Scientist: This site on methylmalonyl-CoA epimerase mixes nonpolar side chains with histidines, charged groups and exposed backbone. How does a nanobody cover the greasy parts while leaving the polar groups satisfied?

The target sequence is: MTIDHVAIVVKDLDATLRFYTETLGFTELYREVIYDQGVEAVGLKAGDSSVELLLPLNETSPVARYRGDAATKLHHTAYRVADIEAALRALKEKGVALIDERPRRGAHGNLIAFLHPKSTGGVLIELCQPSRTRSPE

The starting nanobody is: QVQLQESGGGLVQSGGSLRLSCAASRNIFSFDEIGWYRQAPGNQRELVASIVRAILIYYVDSVKGRFTISRDIAENTVYLQMNSLNPEDTAVYYCKGEVWEDGTLHEYWGKGTQVTVSS

Colleague: Every structure and binding effect we discuss is computed, not measured. Numbering runs sequentially along each chain, with no antibody scheme, and residues are the binder's unless I assign them to the target.

Scientist: The first step is W100R, in CDR3. What happens?

Colleague: Predicted binding is improved, so this becomes the reference, the best design so far, on which the next substitution is made. Trp100 only grazes target Gly121, and so does Arg100. A charged side chain may suit this peripheral spot better than a large ring, but the contacts don't explain the gain.

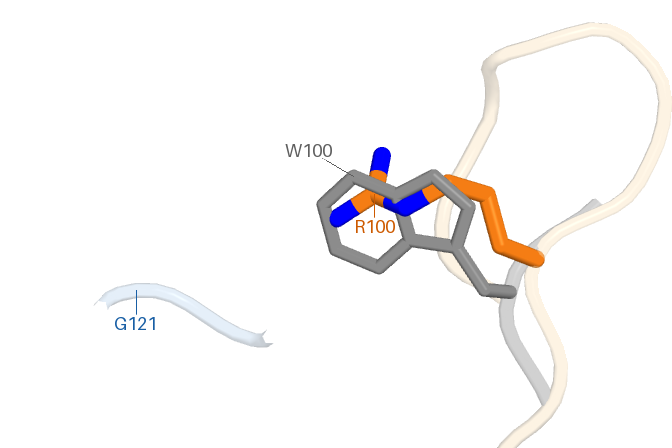
W100R beside target Gly121, with the old side chain gray, the new one orange and the target blue. In every panel, a dashed line is a polar contact in that particular model; the discussion ignores those that don't recur across predictions.

Scientist: What about I55T/E98M, in CDR2 and CDR3?

Colleague: Predicted affinity increases, and both substitutions are carried forward. Ile55 lies against target Gln37, Val63 and His75, whereas the smaller Thr55 meets target Pro62 and Val63. Neither Glu98 nor Met98 makes a steady contact. Nearby, Val52 reaches target His116, and Arg53 gains hydrogen bonds to target Tyr66 and the His75 backbone, while Glu33 loses its hydrogen bond to target His116. CDR2 may settle better, but neither substitution can be credited alone.

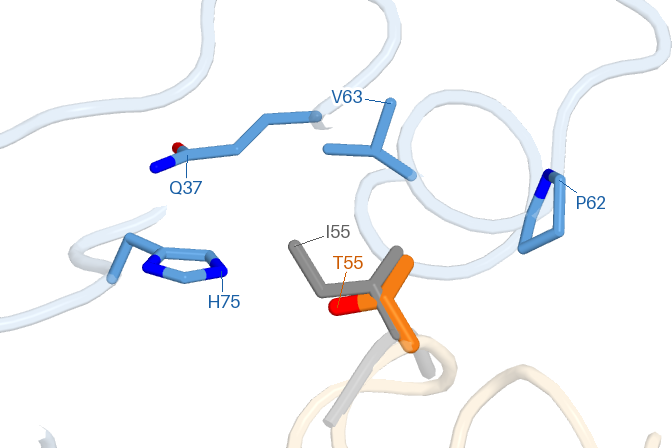
I55T with target Gln37, Pro62, Val63 and His75.

Scientist: And V52A, in CDR2?

Colleague: Predicted binding is greatly reduced. Val52 nestles against target Ile99, His116 and Pro117, and alanine reaches only the proline. Removing two methyl groups probably leaves a gap, which a restored hydrogen bond from Glu33 to target His116 doesn't offset.

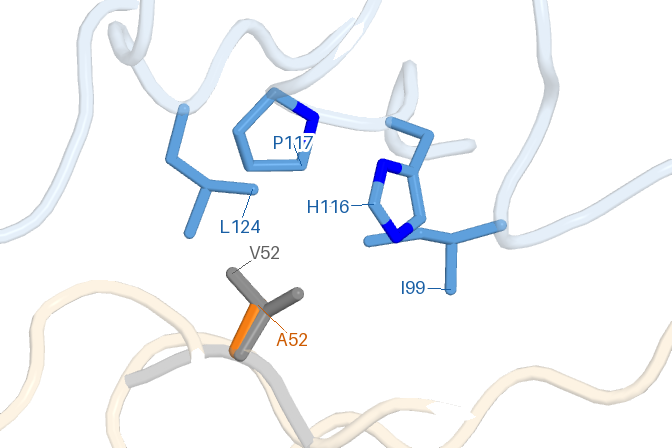
V52A with target Ile99, His116, Pro117 and Leu124.

Scientist: How does F29E fare, in CDR1?

Colleague: Predicted affinity decreases sharply. The Phe29 ring covers Pro62 and Arg65 on a target helix. Glu29 forms a salt bridge with that arginine but leaves the proline, suggesting that nonpolar coverage is worth more here than a charge pair.

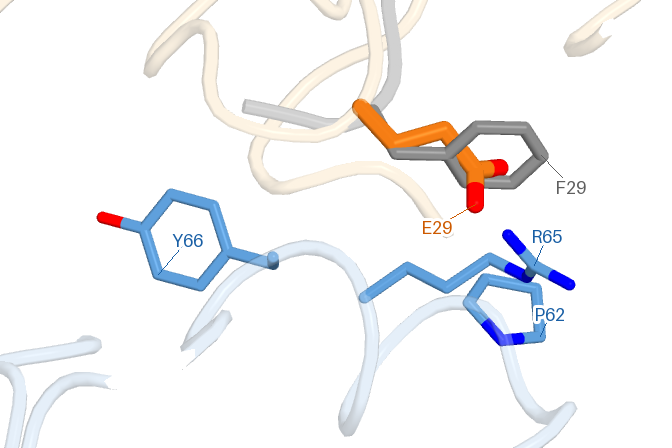
F29E with target Pro62, Arg65 and Tyr66.

Scientist: What does Y58G/L105Y do, in CDR2 and CDR3?

Colleague: It reduces predicted binding. Tyr58 spreads over target Ala97, Leu98, Ile99 and His116, while glycine just brushes Ile99. Tyr105 sits more fully on target Gly121 and Gly122 than leucine does, Tyr37 reaches target Lys118, and Met98 reaches target Gly122. Losing the ring at 58 plausibly outweighs these additions, though the two effects aren't separated.

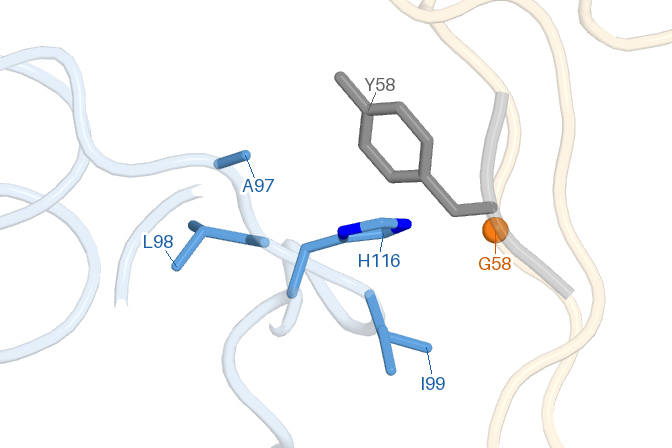
Y58G with target Ala97, Leu98, Ile99 and His116.

Scientist: Next is E33Y, in CDR1.

Colleague: Predicted binding is much reduced. Glu33 rests against target His116, and with tyrosine there the binder has no reliable placement. The ring may be too bulky, but there are no trustworthy new contacts to confirm that.

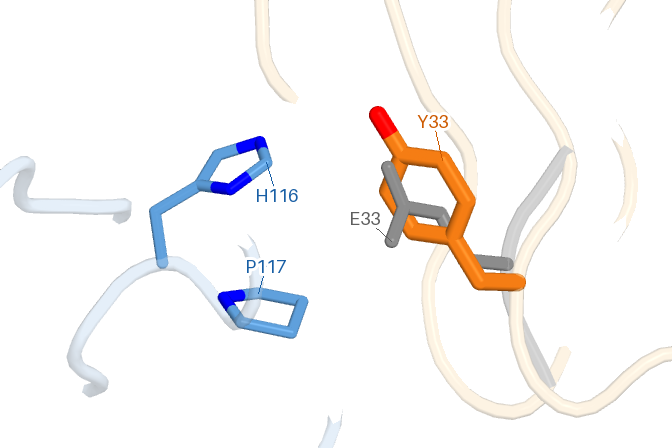
E33Y with target His116 and Pro117.

Scientist: And D32W, next door?

Colleague: There is a large decrease in predicted affinity. Asp32 hydrogen-bonds to target Tyr66, while the tryptophan variant's position is uncertain. An indole cannot accept a hydrogen bond as a carboxylate does, and it needs much more room, so either could be responsible.

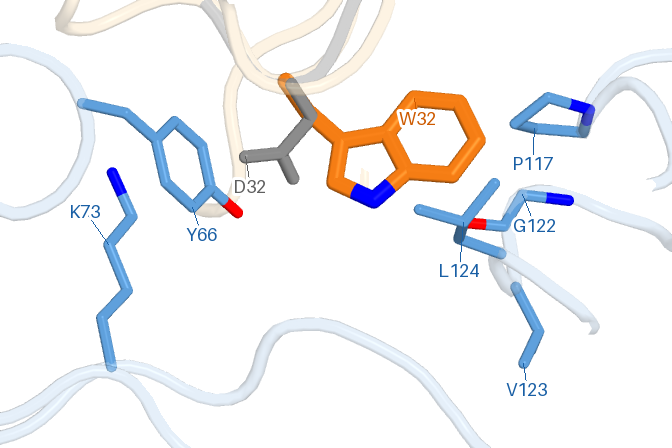
D32W, laid onto the earlier design's pose, with target residues including Tyr66, Lys73 and Gly122.

Scientist: What comes of F29D/L56T, across CDR1 and CDR2?

Colleague: Predicted binding is strongly reduced. In the reference, Phe29 covers target Pro62 and Arg65, and Leu56 fits a hydrophobic patch of target Ile99, Phe114 and Leu124. The variant yields no dependable complex. Both replacements are smaller and more polar, so lost packing is a likely cause, but the blame can't be divided.

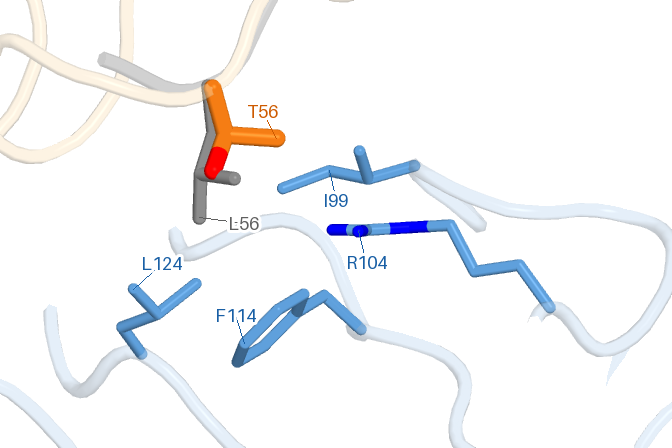
L56T with target Ile99, Arg104, Phe114 and Leu124.

Scientist: How about F29L?

Colleague: Predicted affinity decreases steeply. Leu29 keeps the contact with target Arg65 but, like glutamate, misses target Pro62. Being hydrophobic seems insufficient, and spanning both residues may take the breadth of the ring.

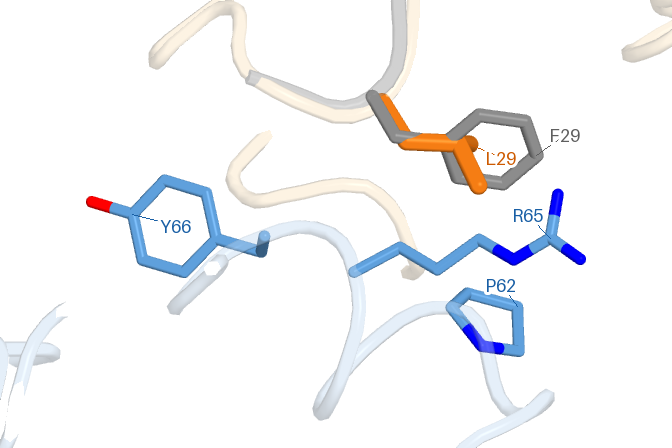
F29L with target Pro62, Arg65 and Tyr66.

Scientist: Then Y58N/R100Y, in CDR2 and CDR3?

Colleague: Predicted binding is reduced by a wide margin. Asn58 trades tyrosine's broad coverage for contact with target Ile99 and a hydrogen bond to its backbone. Tyr100 lies on target Gly121 and Gly122, which Arg100 only skims. The binder also shifts, gaining hydrogen bonds from Glu33, Thr55 and the Ile57 backbone to target His116, His75 and Arg104, respectively. Meanwhile Asp32 loses its bond to target Tyr66, and framework Leu47 leaves target His116 and Lys118. The new bonds apparently don't repay these losses, whichever substitution drives the shift.

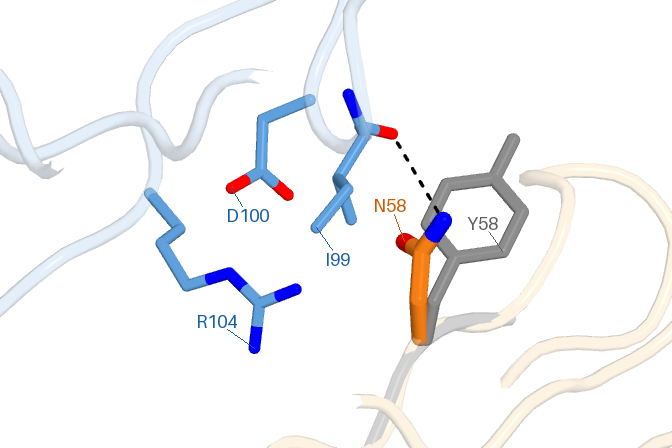
Y58N, with the old binder laid onto the new pose, beside target Ile99, Asp100 and Arg104.

Scientist: What does S50L do, in CDR2?

Colleague: It greatly decreases predicted affinity. Ser50 hydrogen-bonds to target His116, and the leucine variant cannot be placed with confidence. Leucine removes the hydroxyl and adds bulk, probably a poor trade so close to the histidine.

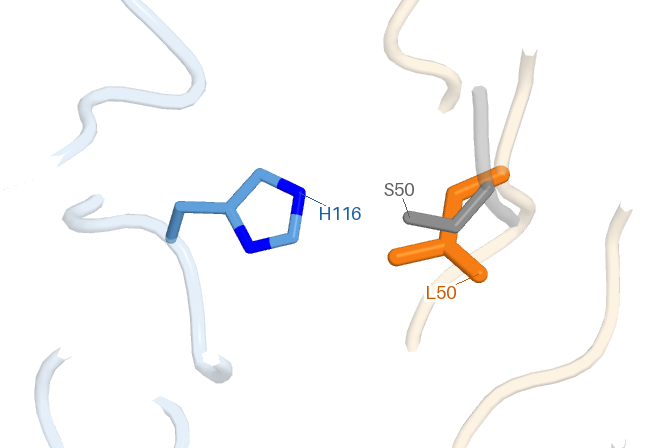
S50L with target His116.

Scientist: And S50M/V52L, in the same region?

Colleague: Again predicted binding is heavily reduced. The pair replaces both the serine bonded to target His116 and the valine fitted against target Ile99, His116 and Pro117. No convincing arrangement emerges. Both side chains grow, so crowding is plausible, though this step doesn't tell us how Leu52 would fare alone.

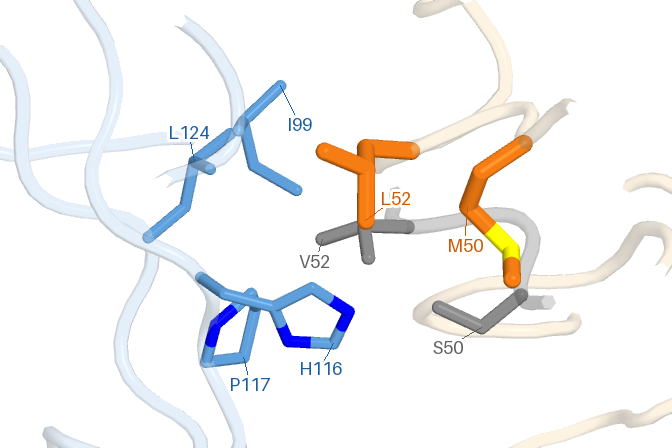
S50M/V52L with target Ile99, His116, Pro117 and Leu124.

Scientist: What about R53A, also in CDR2?

Colleague: Predicted binding is improved, making this the reference. Arg53 touches target Tyr66, His75 and Leu124, and hydrogen-bonds to that tyrosine and to the backbones of target His75 and Gly122. Ala53 keeps only the packing against the tyrosine and histidine. However, Met98 now meets target Pro117 and Gly122, and Arg100 hydrogen-bonds to the backbone of target Gly121. Perhaps the long, charged side chain is costly to strip of water, or its removal lets CDR3 come closer.

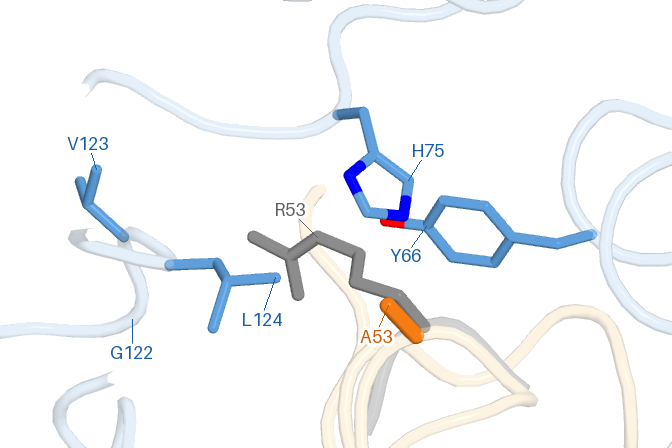
R53A with target Tyr66, His75, Gly122, Val123 and Leu124.

Scientist: How does F31L turn out, in CDR1?

Colleague: Predicted affinity decreases. Both side chains make only glancing contact with target Tyr66, so the effect may be indirect. Phe29 slips off target Pro62, although Ile73 picks up that proline, the Ser30 backbone bonds to target Lys73, and Glu33 bonds to target His116. Phe31 may help shape the loop that presents Phe29.

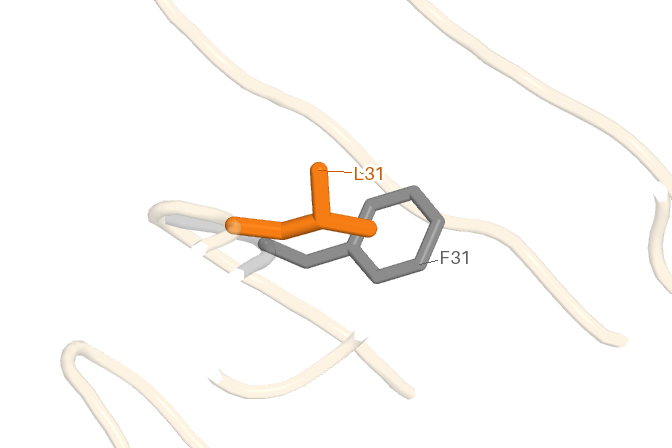
F31L, with no target residue close enough to be drawn.

Scientist: And E33T, in that loop?

Colleague: Predicted binding is reduced. Glu33 leans on target His116, whereas the shorter Thr33 meets target Pro117. The Ser30 backbone gains a hydrogen bond to target Lys73, but Met98 loses target Gly122. Together with the tyrosine result, this suggests that glutamate's shape or charge suits the position.

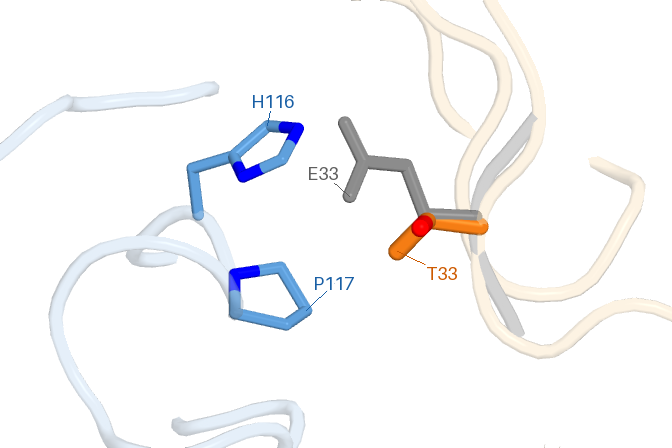
E33T with target His116 and Pro117.

Scientist: What does F29L do on the current reference?

Colleague: Predicted affinity decreases here too, by a smaller margin than before. Leucine again holds target Arg65 without reaching target Pro62. Ile73 also loses that arginine, while Glu33 regains its hydrogen bond to target Histidine 116. The preference for phenylalanine thus holds in both backgrounds.

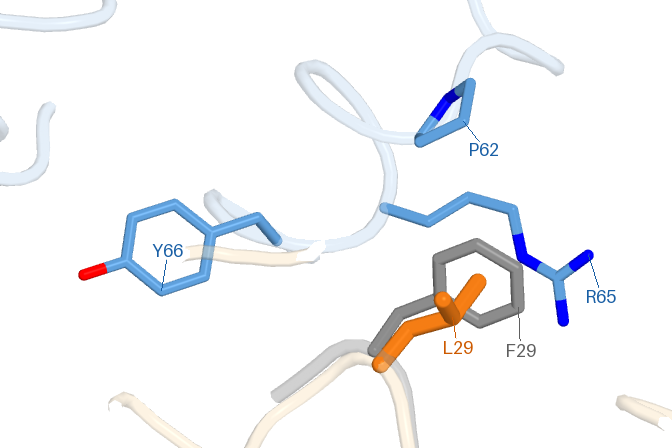
F29L with target Pro62, Arg65 and Tyr66.

Scientist: Which design comes out best overall?

Colleague: The one carrying R53A/I55T/E98M/W100R. Its predicted binding is greatly improved over the start, and its interface is modelled with confidence.

Its sequence is: QVQLQESGGGLVQSGGSLRLSCAASRNIFSFDEIGWYRQAPGNQRELVASIVAATLIYYVDSVKGRFTISRDIAENTVYLQMNSLNPEDTAVYYCKGMVREDGTLHEYWGKGTQVTVSS

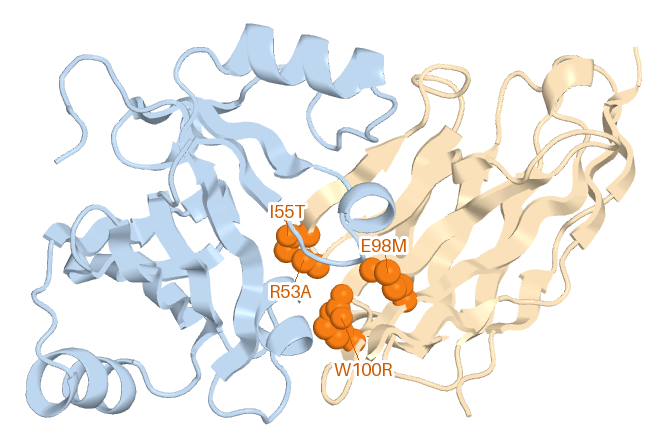
The whole final complex, with the target pale blue, the binder pale orange and the side chains that differ from the start as orange spheres.

Scientist: So what does this target want from a binder?

Colleague: The predictions favor well-fitted nonpolar coverage: Phe29 across target Pro62 and Arg65, and Val52 against target Ile99, His116, Pro117 and Leu124. Leu56 on the hydrophobic patch and Tyr58 over target Leu98 and His116 also look worth keeping, though that evidence comes from paired substitutions. Among polar residues, they favor Asp32 bonded to target Tyr66, with Ser50 and Glu33 at target His116.

They also favor a small residue at 53, phenylalanine at 31, arginine over tryptophan at 100, and Thr55 with Met98 as a pair. They disfavor bulky replacements at 32, 33 and 50, shrinking Val52, and giving up the ring at 29. Extra hydrogen bonds or a salt bridge are no assurance of better predicted binding when they come at the expense of that packing.